Q: The target is a nucleotidyl transferase of the AbiEii/AbiGii toxin family from Candidatus Saccharibacteria: MLLSRQPNRHAEYLIINEKIKTMNKEEVIKRLGELNFPKDEYYVLSGASLVLRGIREKCSDIDLCISEELFDKVRDRLGMTPDKINTCNFYHLSDSLEIVVDKKSRFNMNKGDDFNLKDLKTILAFKESRNLPKDQQDIINIKNYLRK

The starting design is an 84-residue minibinder: MSEDEEEEEDFEELLKWAKEARKLLADGSKKANKALIKLLKKMSELLNKIEEKFGNSDEVAEFKRFVKEISEEFVKQLEEAKKQ

Backbone model:
Amino acid sequence: MLLSRQPNRHAEYLIINEKIKTMNKEEVIKRLGELNFPKDEYYVLSGASLVLRGIREKCSDIDLCISEELFDKVRDRLGMTPDKINTCNFYHLSDSLEIVVDKKSRFNMNKGDDFNLKDLKTILAFKESRNLPKDQQDIINIKNYLRK
Amino acid sequence: MSEDEEEEEDFEELLKWAKEARKLLADGSKKANKALIKLLKKMSELLNKIEEKFGNSDEVAEFKRFVKEISEEFVKQLEEAKKQ
Repeated sequence: MLLSRQPNRHAEYLIINEKIKTMNKEEVIKRLGELNFPKDEYYVLSGASLVLRGIREKCSDIDLCISEELFDKVRDRLGMTPDKINTCNFYHLSDSLEIVVDKKSRFNMNKGDDFNLKDLKTILAFKESRNLPKDQQDIINIKNYLRK
Repeated sequence: MSEDEEEEEDFEELLKWAKEARKLLADGSKKANKALIKLLKKMSELLNKIEEKFGNSDEVAEFKRFVKEISEEFVKQLEEAKKQ
């Protein structure tokens, strides 16, 4: 495919890929390692949790749930002031990282050796209920993963 | 009923309402739009009550994000209809 014949489609594809920063499993692990959070004080949500499970190839952002104890430890260095909470109760730290604080530490998650991850059956229930076209492949893959 | 069971039942209701909200948005009729406004308000009120009684959680935050996203899509849909 040459730029002269389909340059806009190929150039647009390359531009779209550059604008949509996606992360594979290794990149997610690297980003989580850079945060240096204690393993038992957070868990990974949504798409990044599926990438870490090998259910999905890539994700565009990392959503985390952290304990109130971890929040107290990191709030100053991460600039997590009340004005940084969006209307959905997430702290926006970067274009690819959002964090929610669980005040009661109810942690609905599956414990793992390297990472704790949002409970997979709960993720499935949410995706099935909203039933978006973009959720369809995740639903199929999660169901196949759970059949083991 | 325990607090854990009460909170879980509230999230189950929110799951049902999320499915209905998507259906109403896709319908787009005047009746569906009025029902959608009422449903989104009801979802927001329940989420606020859950947060006040049980505290924030990733599930509260995810449902708030859903309500925000569908509300924004709804407003865009209404603005496009006005140009007709």

How does it sit?

A: All structures and effects here are computed predictions, not measurements. Binder helix 3 supplies most contacts: Asp58 nestles among target Tyr43, Leu45, Cys65 and Lys118, Ala61 lies against target Phe90 and Val100, and Arg65 pairs with target Asp63 and Glu98. Helices 1 and 3 share the target helix bearing Phe126, while the end of helix 2 and the following loop reach target Asn89 and Arg106. Each design is compared with the reference, the best so far, initially this one.

Q: What do the binder replacements Glu7Met and Gly55Phe do? Glu7 forms a salt bridge with target Arg106, which the backbone of loop residue Gly55 also hydrogen-bonds.

A: Predicted binding is much weaker. Met7 finds no steady partner, Phe55 leans on target Lys104, and neighbouring Asn56 loses target Asn89. A bulky residue may distort a loop suited to glycine's flexibility.

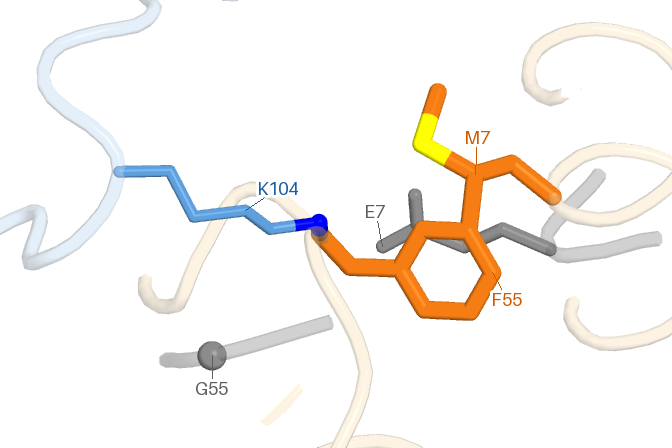
Gly55Phe and Glu7Met with target Lys104, the old binder overlaid on the new pose; old side chains are gray, new ones orange and target residues blue. Only one of the repeated predictions is pictured each time, with dashes for its possible hydrogen bonds; the text counts only contacts that most of the models share.

Q: And Arg22Ala with Ala61Gly? Arg22 grazes target Arg130 and Leu132; Ala61 rests on target Phe90 and Val100.

A: This is predicted to be strongly deleterious, with no reliable placement of the binder. Glycine removes a methyl from a hydrophobic patch and may loosen helix 3, though Ala22 could contribute.

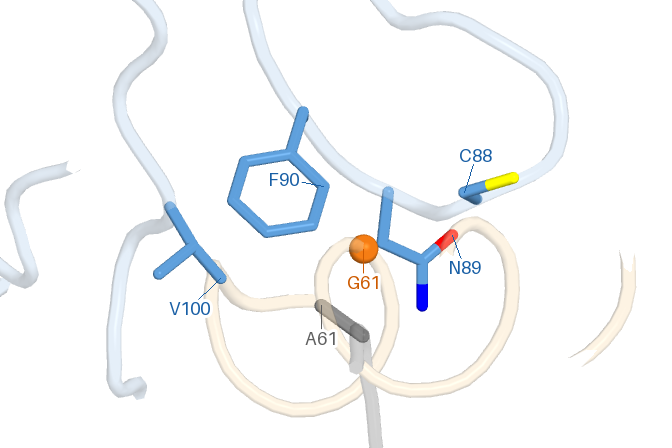
Ala61Gly overlaid on the earlier pose, with target Phe90 and Val100.

Q: What about Leu15Ile and Lys19Asp in helix 1? Leu15 covers target Ala125, Phe126 and Ser129, while Lys19 brushes Ser129.

A: Predicted binding is weaker. Both new residues only skim target Ser129. Isoleucine branches near the backbone and may lack leucine's reach, and aspartate is poor at stabilising helices.

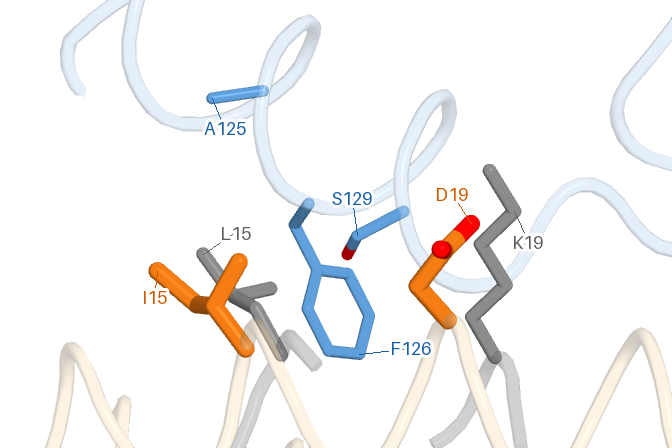
Leu15Ile and Lys19Asp with target Ala125, Phe126 and Ser129.

Q: Lys16Ile with Phe63Met? Lys16 has no steady target partner, and binder Phe63 meets target Phe126.

A: The pair is predicted to be neutral, so the reference stays. Ile16 also makes no lasting contact, and Met63 still meets target Phe126, suggesting that a flexible hydrophobic chain can substitute for the ring.

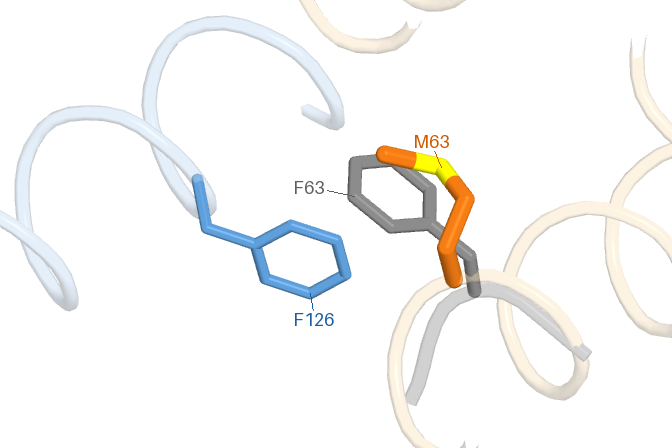
Phe63Met beside target Phe126.

Q: What happens with Asp58Glu and Glu62Lys? Asp58 hydrogen-bonds target Tyr43 and pairs with Lys118; Glu62 hydrogen-bonds target Ser46, near the like-charged Asp63.

A: Predicted binding is far weaker, and no dependable pose emerges. Reversing the charge at 62 might seem helpful, but any gain is apparently outweighed. The longer acid may fit poorly at 58, or lysine may be unwelcome itself.

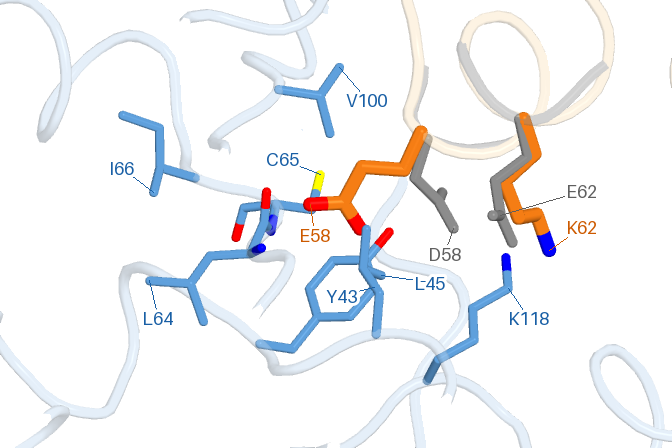
Asp58Glu and Glu62Lys overlaid on the earlier pose, with target Tyr43, Leu45 and Lys118.

Q: How about Glu51Gln and Ser57Trp? Glu51 hydrogen-bonds target Asn89, and loop residue Ser57 lightly touches target Val100, Val101, Asp102 and Arg106.

A: They are predicted to be highly deleterious. Gln51 keeps its bond and Trp57 lies against target Asp102 and Arg106, but binder Gly55 and Asn56 lose hydrogen bonds to the target. The large ring plausibly displaces the loop.

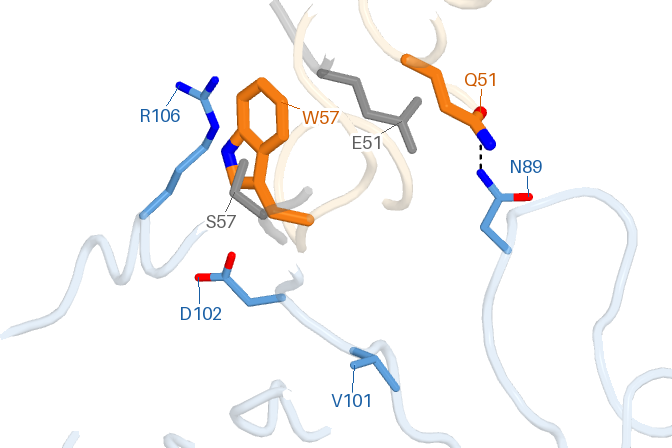
Ser57Trp and Glu51Gln with target Asn89, Asp102 and Arg106.

Q: And Lys19Ala with Arg22Tyr? The old residues just reach the target, Lys19 at Ser129 and Arg22 at Arg130 and Leu132.

A: Predicted binding is stronger, and both replacements enter the reference. Ala19 settles on target Ser129 with a hydrogen bond between backbones, while Tyr22 spreads across target Arg130, Asn131, Leu132 and Pro133. A small side chain probably lets the helix approach, and the ring offers broad packing without a positive charge beside Arg130.

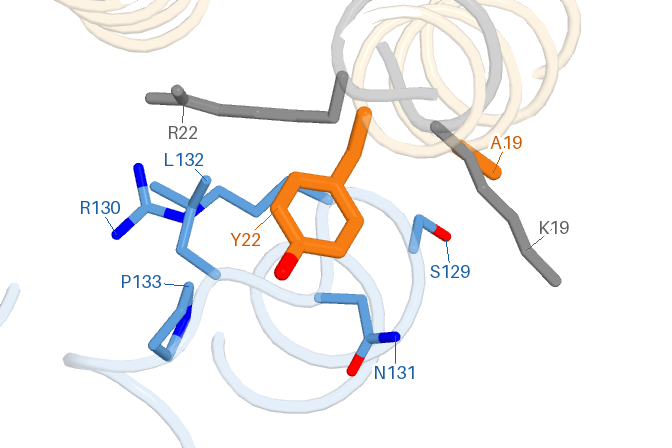
Arg22Tyr and Lys19Ala with target Ser129, Arg130 and Leu132.

Q: What of Glu8Gln and Ala18Thr? Glu8 has no steady contact, and Ala18 sits against target Arg130.

A: These are predicted to be beneficial and are carried forward. Gln8 remains unengaged and Thr18 only grazes target Ser129 and Arg130, so their own contacts explain little. Packing gained elsewhere, around target Ala125 and Phe126, may reflect a small repositioning.

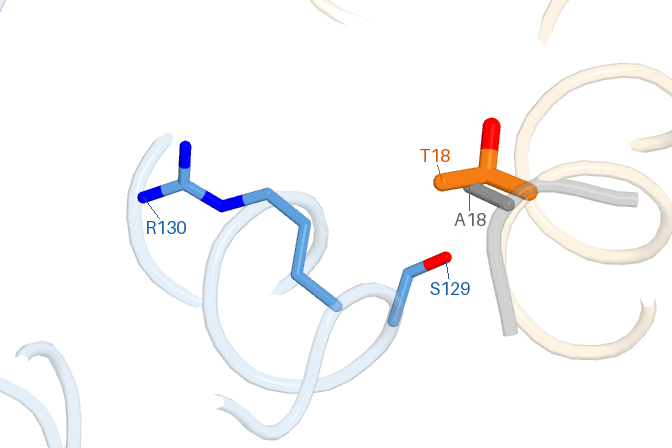
Ala18Thr with target Ser129 and Arg130.

Q: Glu3Ile with Leu15Ile? In this reference, Glu3 pairs with target Arg106, and Leu15 spans target Ala125, Phe126 and Ser129.

A: Binding is predicted to be much weaker. Ile3 loses the salt bridge and Ile15 retains only target Phe126. Both Ile15 designs cover less of this helix, suggesting leucine's shape matters, although neither isolates it.

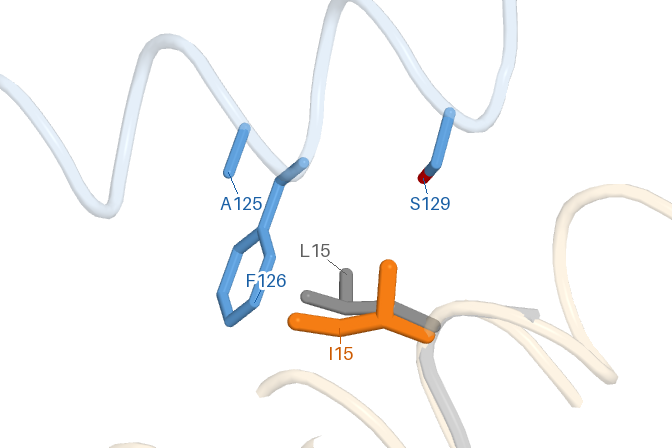
Leu15Ile with target Ala125, Phe126 and Ser129.

Q: What about Glu59Asp and Phe66Tyr? Glu59 contacts target Asn108, Lys118 and Phe126; Phe66 lies on target Phe126 and Arg130.

A: Stronger binding is predicted, making this the reference. Asp59 gives up target Asn108 but keeps the Lys118 salt bridge and Phe126 contact. Tyr66 preserves the packing and adds a hydrogen bond to the target's Phe126 backbone. The shorter acid, the added hydroxyl or both could be responsible.

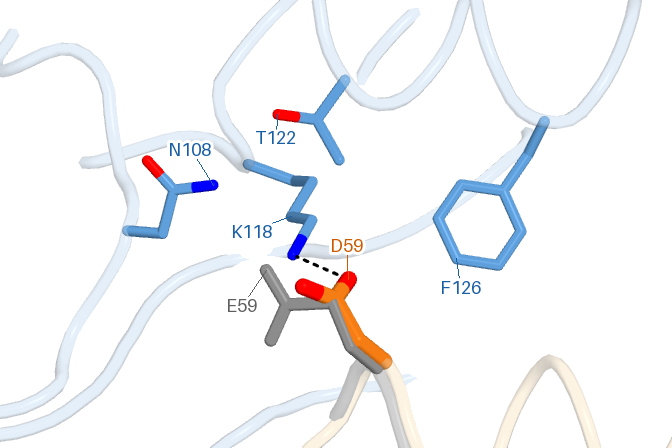
Glu59Asp with target Asn108, Lys118 and Phe126.

Q: And Glu51Thr with Lys64Ile? Glu51 bonds to target Asn89, and Lys64 lies along target Cys88 and Asn89.

A: The prediction is strongly deleterious. Thr51 loses its contact, Ile64 keeps only target Cys88, and binder Asn56 also releases Asn89. These shorter, branched side chains seem unable to hold that target loop.

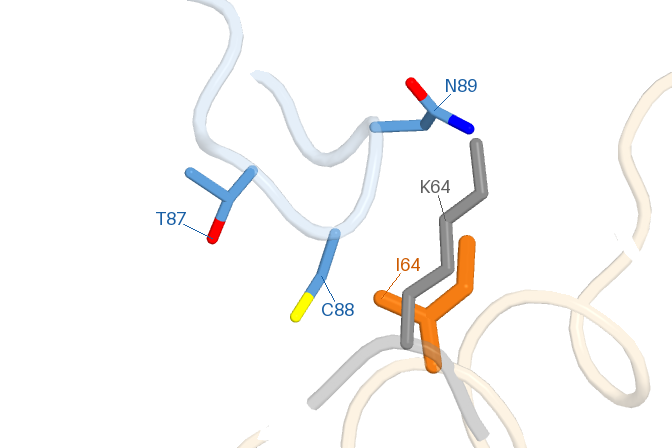
Lys64Ile with target Thr87, Cys88 and Asn89.

Q: How do Ala19Tyr and Phe54Leu fare? Ala19 sits on target Ser129, while Phe54, ending helix 2, brushes target Arg106.

A: Predicted binding is far weaker, with the binder's position left uncertain. Tyrosine may be too large where alanine approaches so closely, and Leu54 could disturb the binder's own packing.

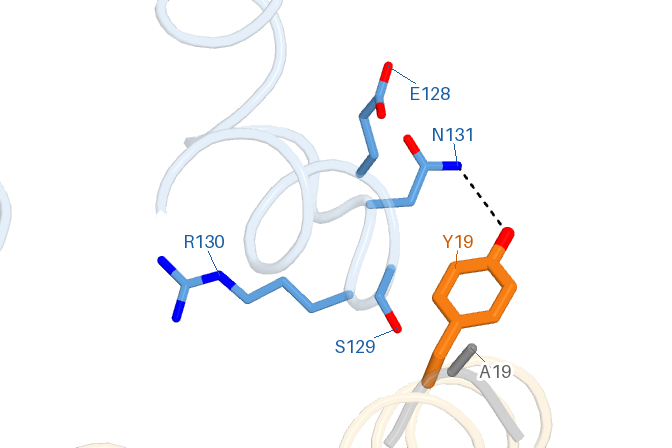
Ala19Tyr with target Glu128, Ser129 and Arg130.

Q: Glu7Trp with Tyr66Ile? Glu7 pairs with target Arg106; Tyr66 contacts target Phe126 and Arg130 and bonds to the Phe126 backbone.

A: Predicted binding is essentially unchanged, and neither is kept. Trp7 has no steady partner. Ile66 retains the packing without the hydrogen bond, and binder Phe11 gains target Thr122 and Phe126. Hydrophobic contact may compensate for the lost polar interactions.

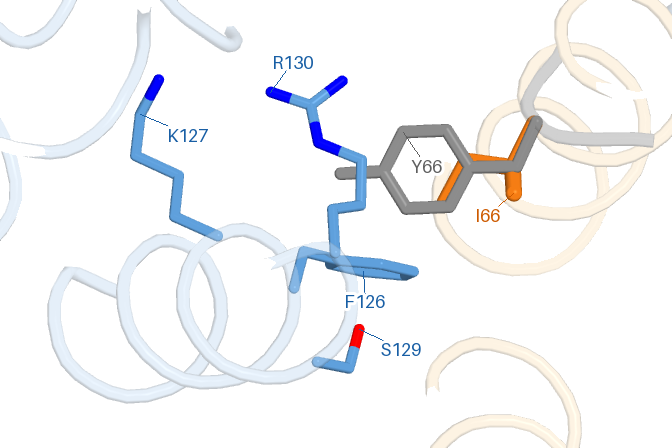
Tyr66Ile with target Phe126 and Arg130.

Q: What about Tyr22Phe and Lys31Glu? Tyr22 rests on target Arg130 and Leu132, while Lys31, in helix 2, has no steady target contact.

A: Together they are predicted to be highly deleterious. Phe22 keeps the same partners and Glu31 gains none, so the contacts do not explain it. Either the missing hydroxyl or the charge reversal might matter.

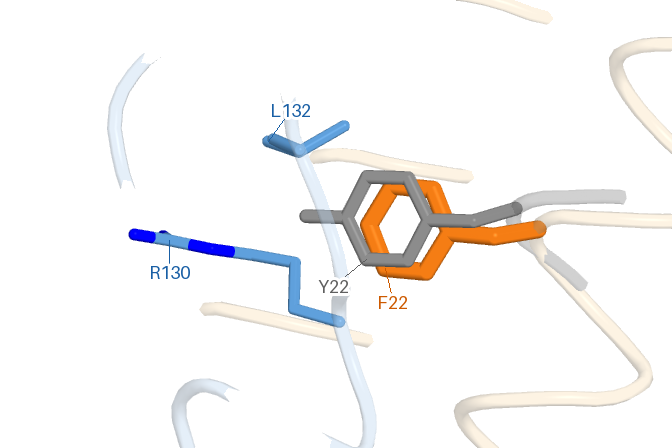
Tyr22Phe with target Arg130 and Leu132.

Q: And Lys64Asn with Tyr66Ser? Lys64 meets target Cys88 and Asn89; Tyr66 meets target Phe126 and Arg130.

A: Much weaker binding is predicted, without a trustworthy pose. Short polar residues probably strip packing from both flanks of helix 3 and may destabilise it. Serine offers a hydroxyl but none of the bulk that tyrosine and isoleucine provide.

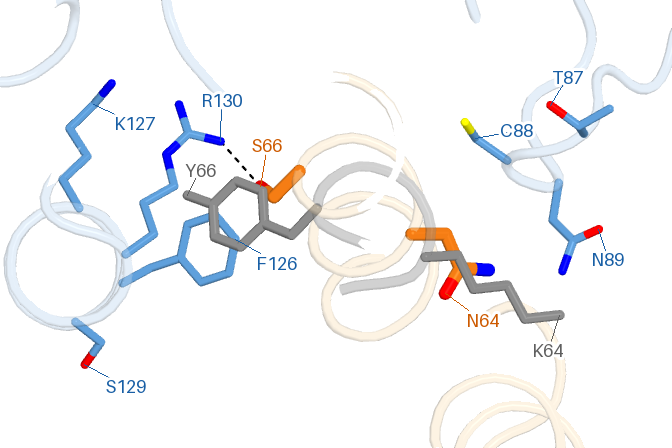
Tyr66Ser and Lys64Asn with target Cys88, Asn89, Phe126 and Arg130.

Q: Tyr22His with Asp59Glu? Tyr22 covers target Arg130 and Leu132, and Asp59 contacts target Lys118 and Phe126.

A: This design is predicted to be strongly deleterious. His22 hydrogen-bonds target Asn131 and the Arg130 backbone but leaves Leu132. Glu59 keeps target Lys118 and regains Asn108 but leaves Phe126. The extra hydrogen bonds apparently cannot repay the lost hydrophobic packing.

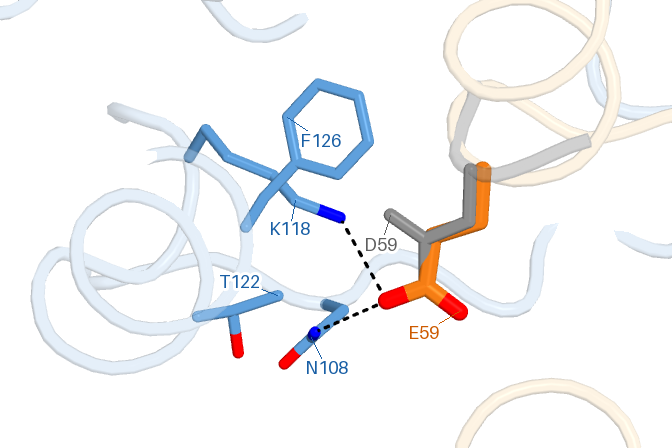
Asp59Glu with target Asn108, Lys118 and Phe126.

Q: What do Glu51Trp and Lys64Arg do? Both old residues contact target Asn89, and Lys64 also touches Cys88.

A: Predicted binding is weaker. Trp51 merely grazes target Asn89, Arg64 keeps only Cys88, and binder Asn56 again loses Asn89. Keeping the positive charge at 64 is not enough in this pair, perhaps because the polar network is disrupted.

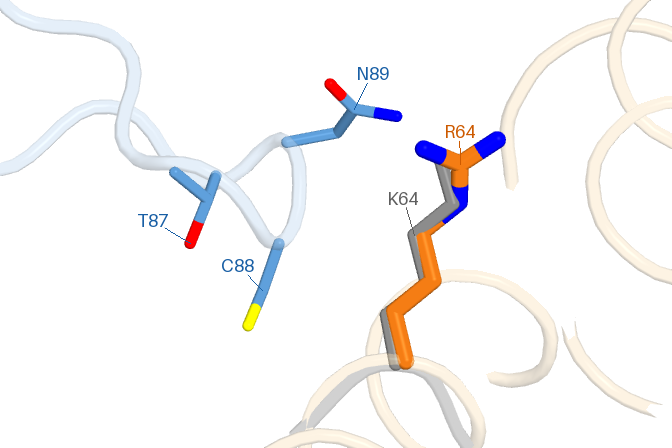
Lys64Arg with target Thr87, Cys88 and Asn89.

Q: How about Leu15Ala and Arg65Asn? Leu15 spans target Ala125, Phe126 and Ser129; Arg65 pairs with target Asp63 and Glu98 and lies against Cys88 and Phe90.

A: Binding is predicted to be far weaker. Ala15 only skims target Ser129, and Asn65 retains just Cys88. Losing hydrophobic cover at one site and charge pairing at another probably both hurt.

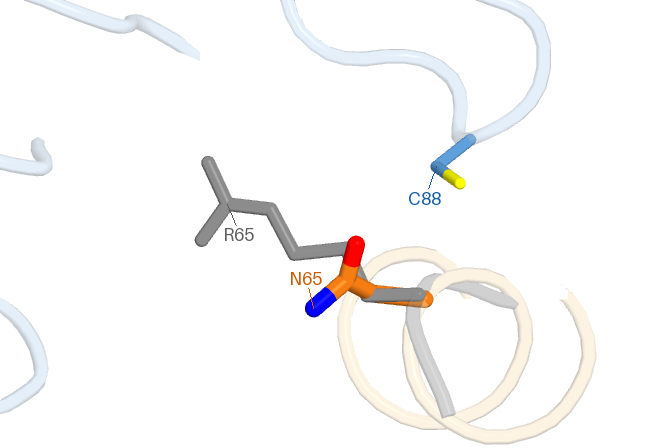
Arg65Asn with target Cys88, the old binder overlaid on the new pose.

Q: And Glu51Asp with Asp58Glu? Glu51 bonds to target Asn89, while Asp58 fits among target Tyr43, Leu45, Cys65 and Lys118, near the like-charged Asp102.

A: Though conservative, the pair is predicted to be highly deleterious. Asp51 keeps its bond, and Glu58 still holds target Tyr43 and Lys118, adding Val100 and a backbone bond to Asp102. However, binder Leu15, Thr18 and Asp59 lose packing on the target's Phe126 helix, suggesting that altered side-chain lengths shift the binder.

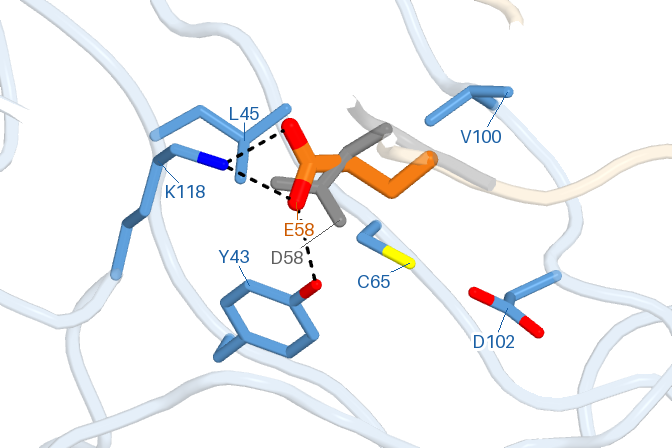
Asp58Glu with target Tyr43, Leu45, Asp102 and Lys118.

Q: Which design is best overall?

A: The reference carrying Glu8Gln, Ala18Thr, Lys19Ala, Arg22Tyr, Glu59Asp and Phe66Tyr. Its predicted binding is much stronger than the starting design's, and its interface is confidently modelled.

Its sequence is: MSEDEEEQEDFEELLKWTAEAYKLLADGSKKANKALIKLLKKMSELLNKIEEKFGNSDDVAEFKRYVKEISEEFVKQLEEAKKQ

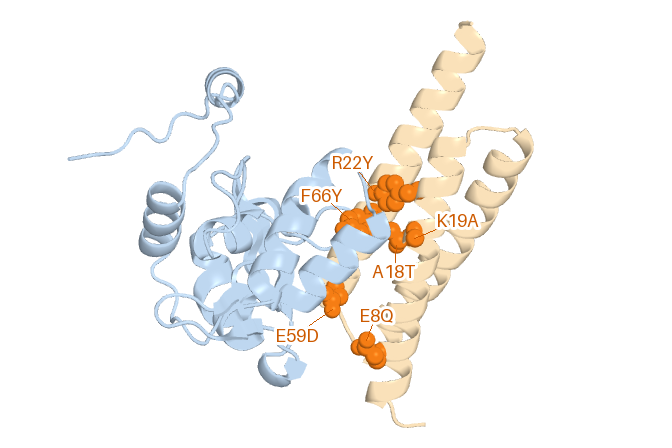
The final complex, with the target pale blue, the binder pale orange and side chains differing from the start as orange spheres.

Q: What does this target want from a binder?

A: Since replacements come in pairs, individual preferences are inferences. On binder helix 3, the predictions favor short acids at 58 and 59 beside target Lys118, alanine at 61 against target Phe90 and Val100, and arginine at 65 for target Asp63 and Glu98. Around target Phe126, they favor hydrophobic bulk at binder 63 and 66, with tyrosine at 66 in the best design.

On helix 1, they favor Leu15 across the target's Phe126 helix, a small residue at 19 against target Ser129, and Tyr22 over target Arg130 and Leu132. Binder Glu51, Asn56 and Lys64 are best kept together around target Asn89.

They disfavor bulky residues at binder 19, 55 and 57, a longer acid at 58, shrinking 15, 61, 65 or 66 to very small or short polar residues, and trading hydrophobic packing for extra hydrogen bonds.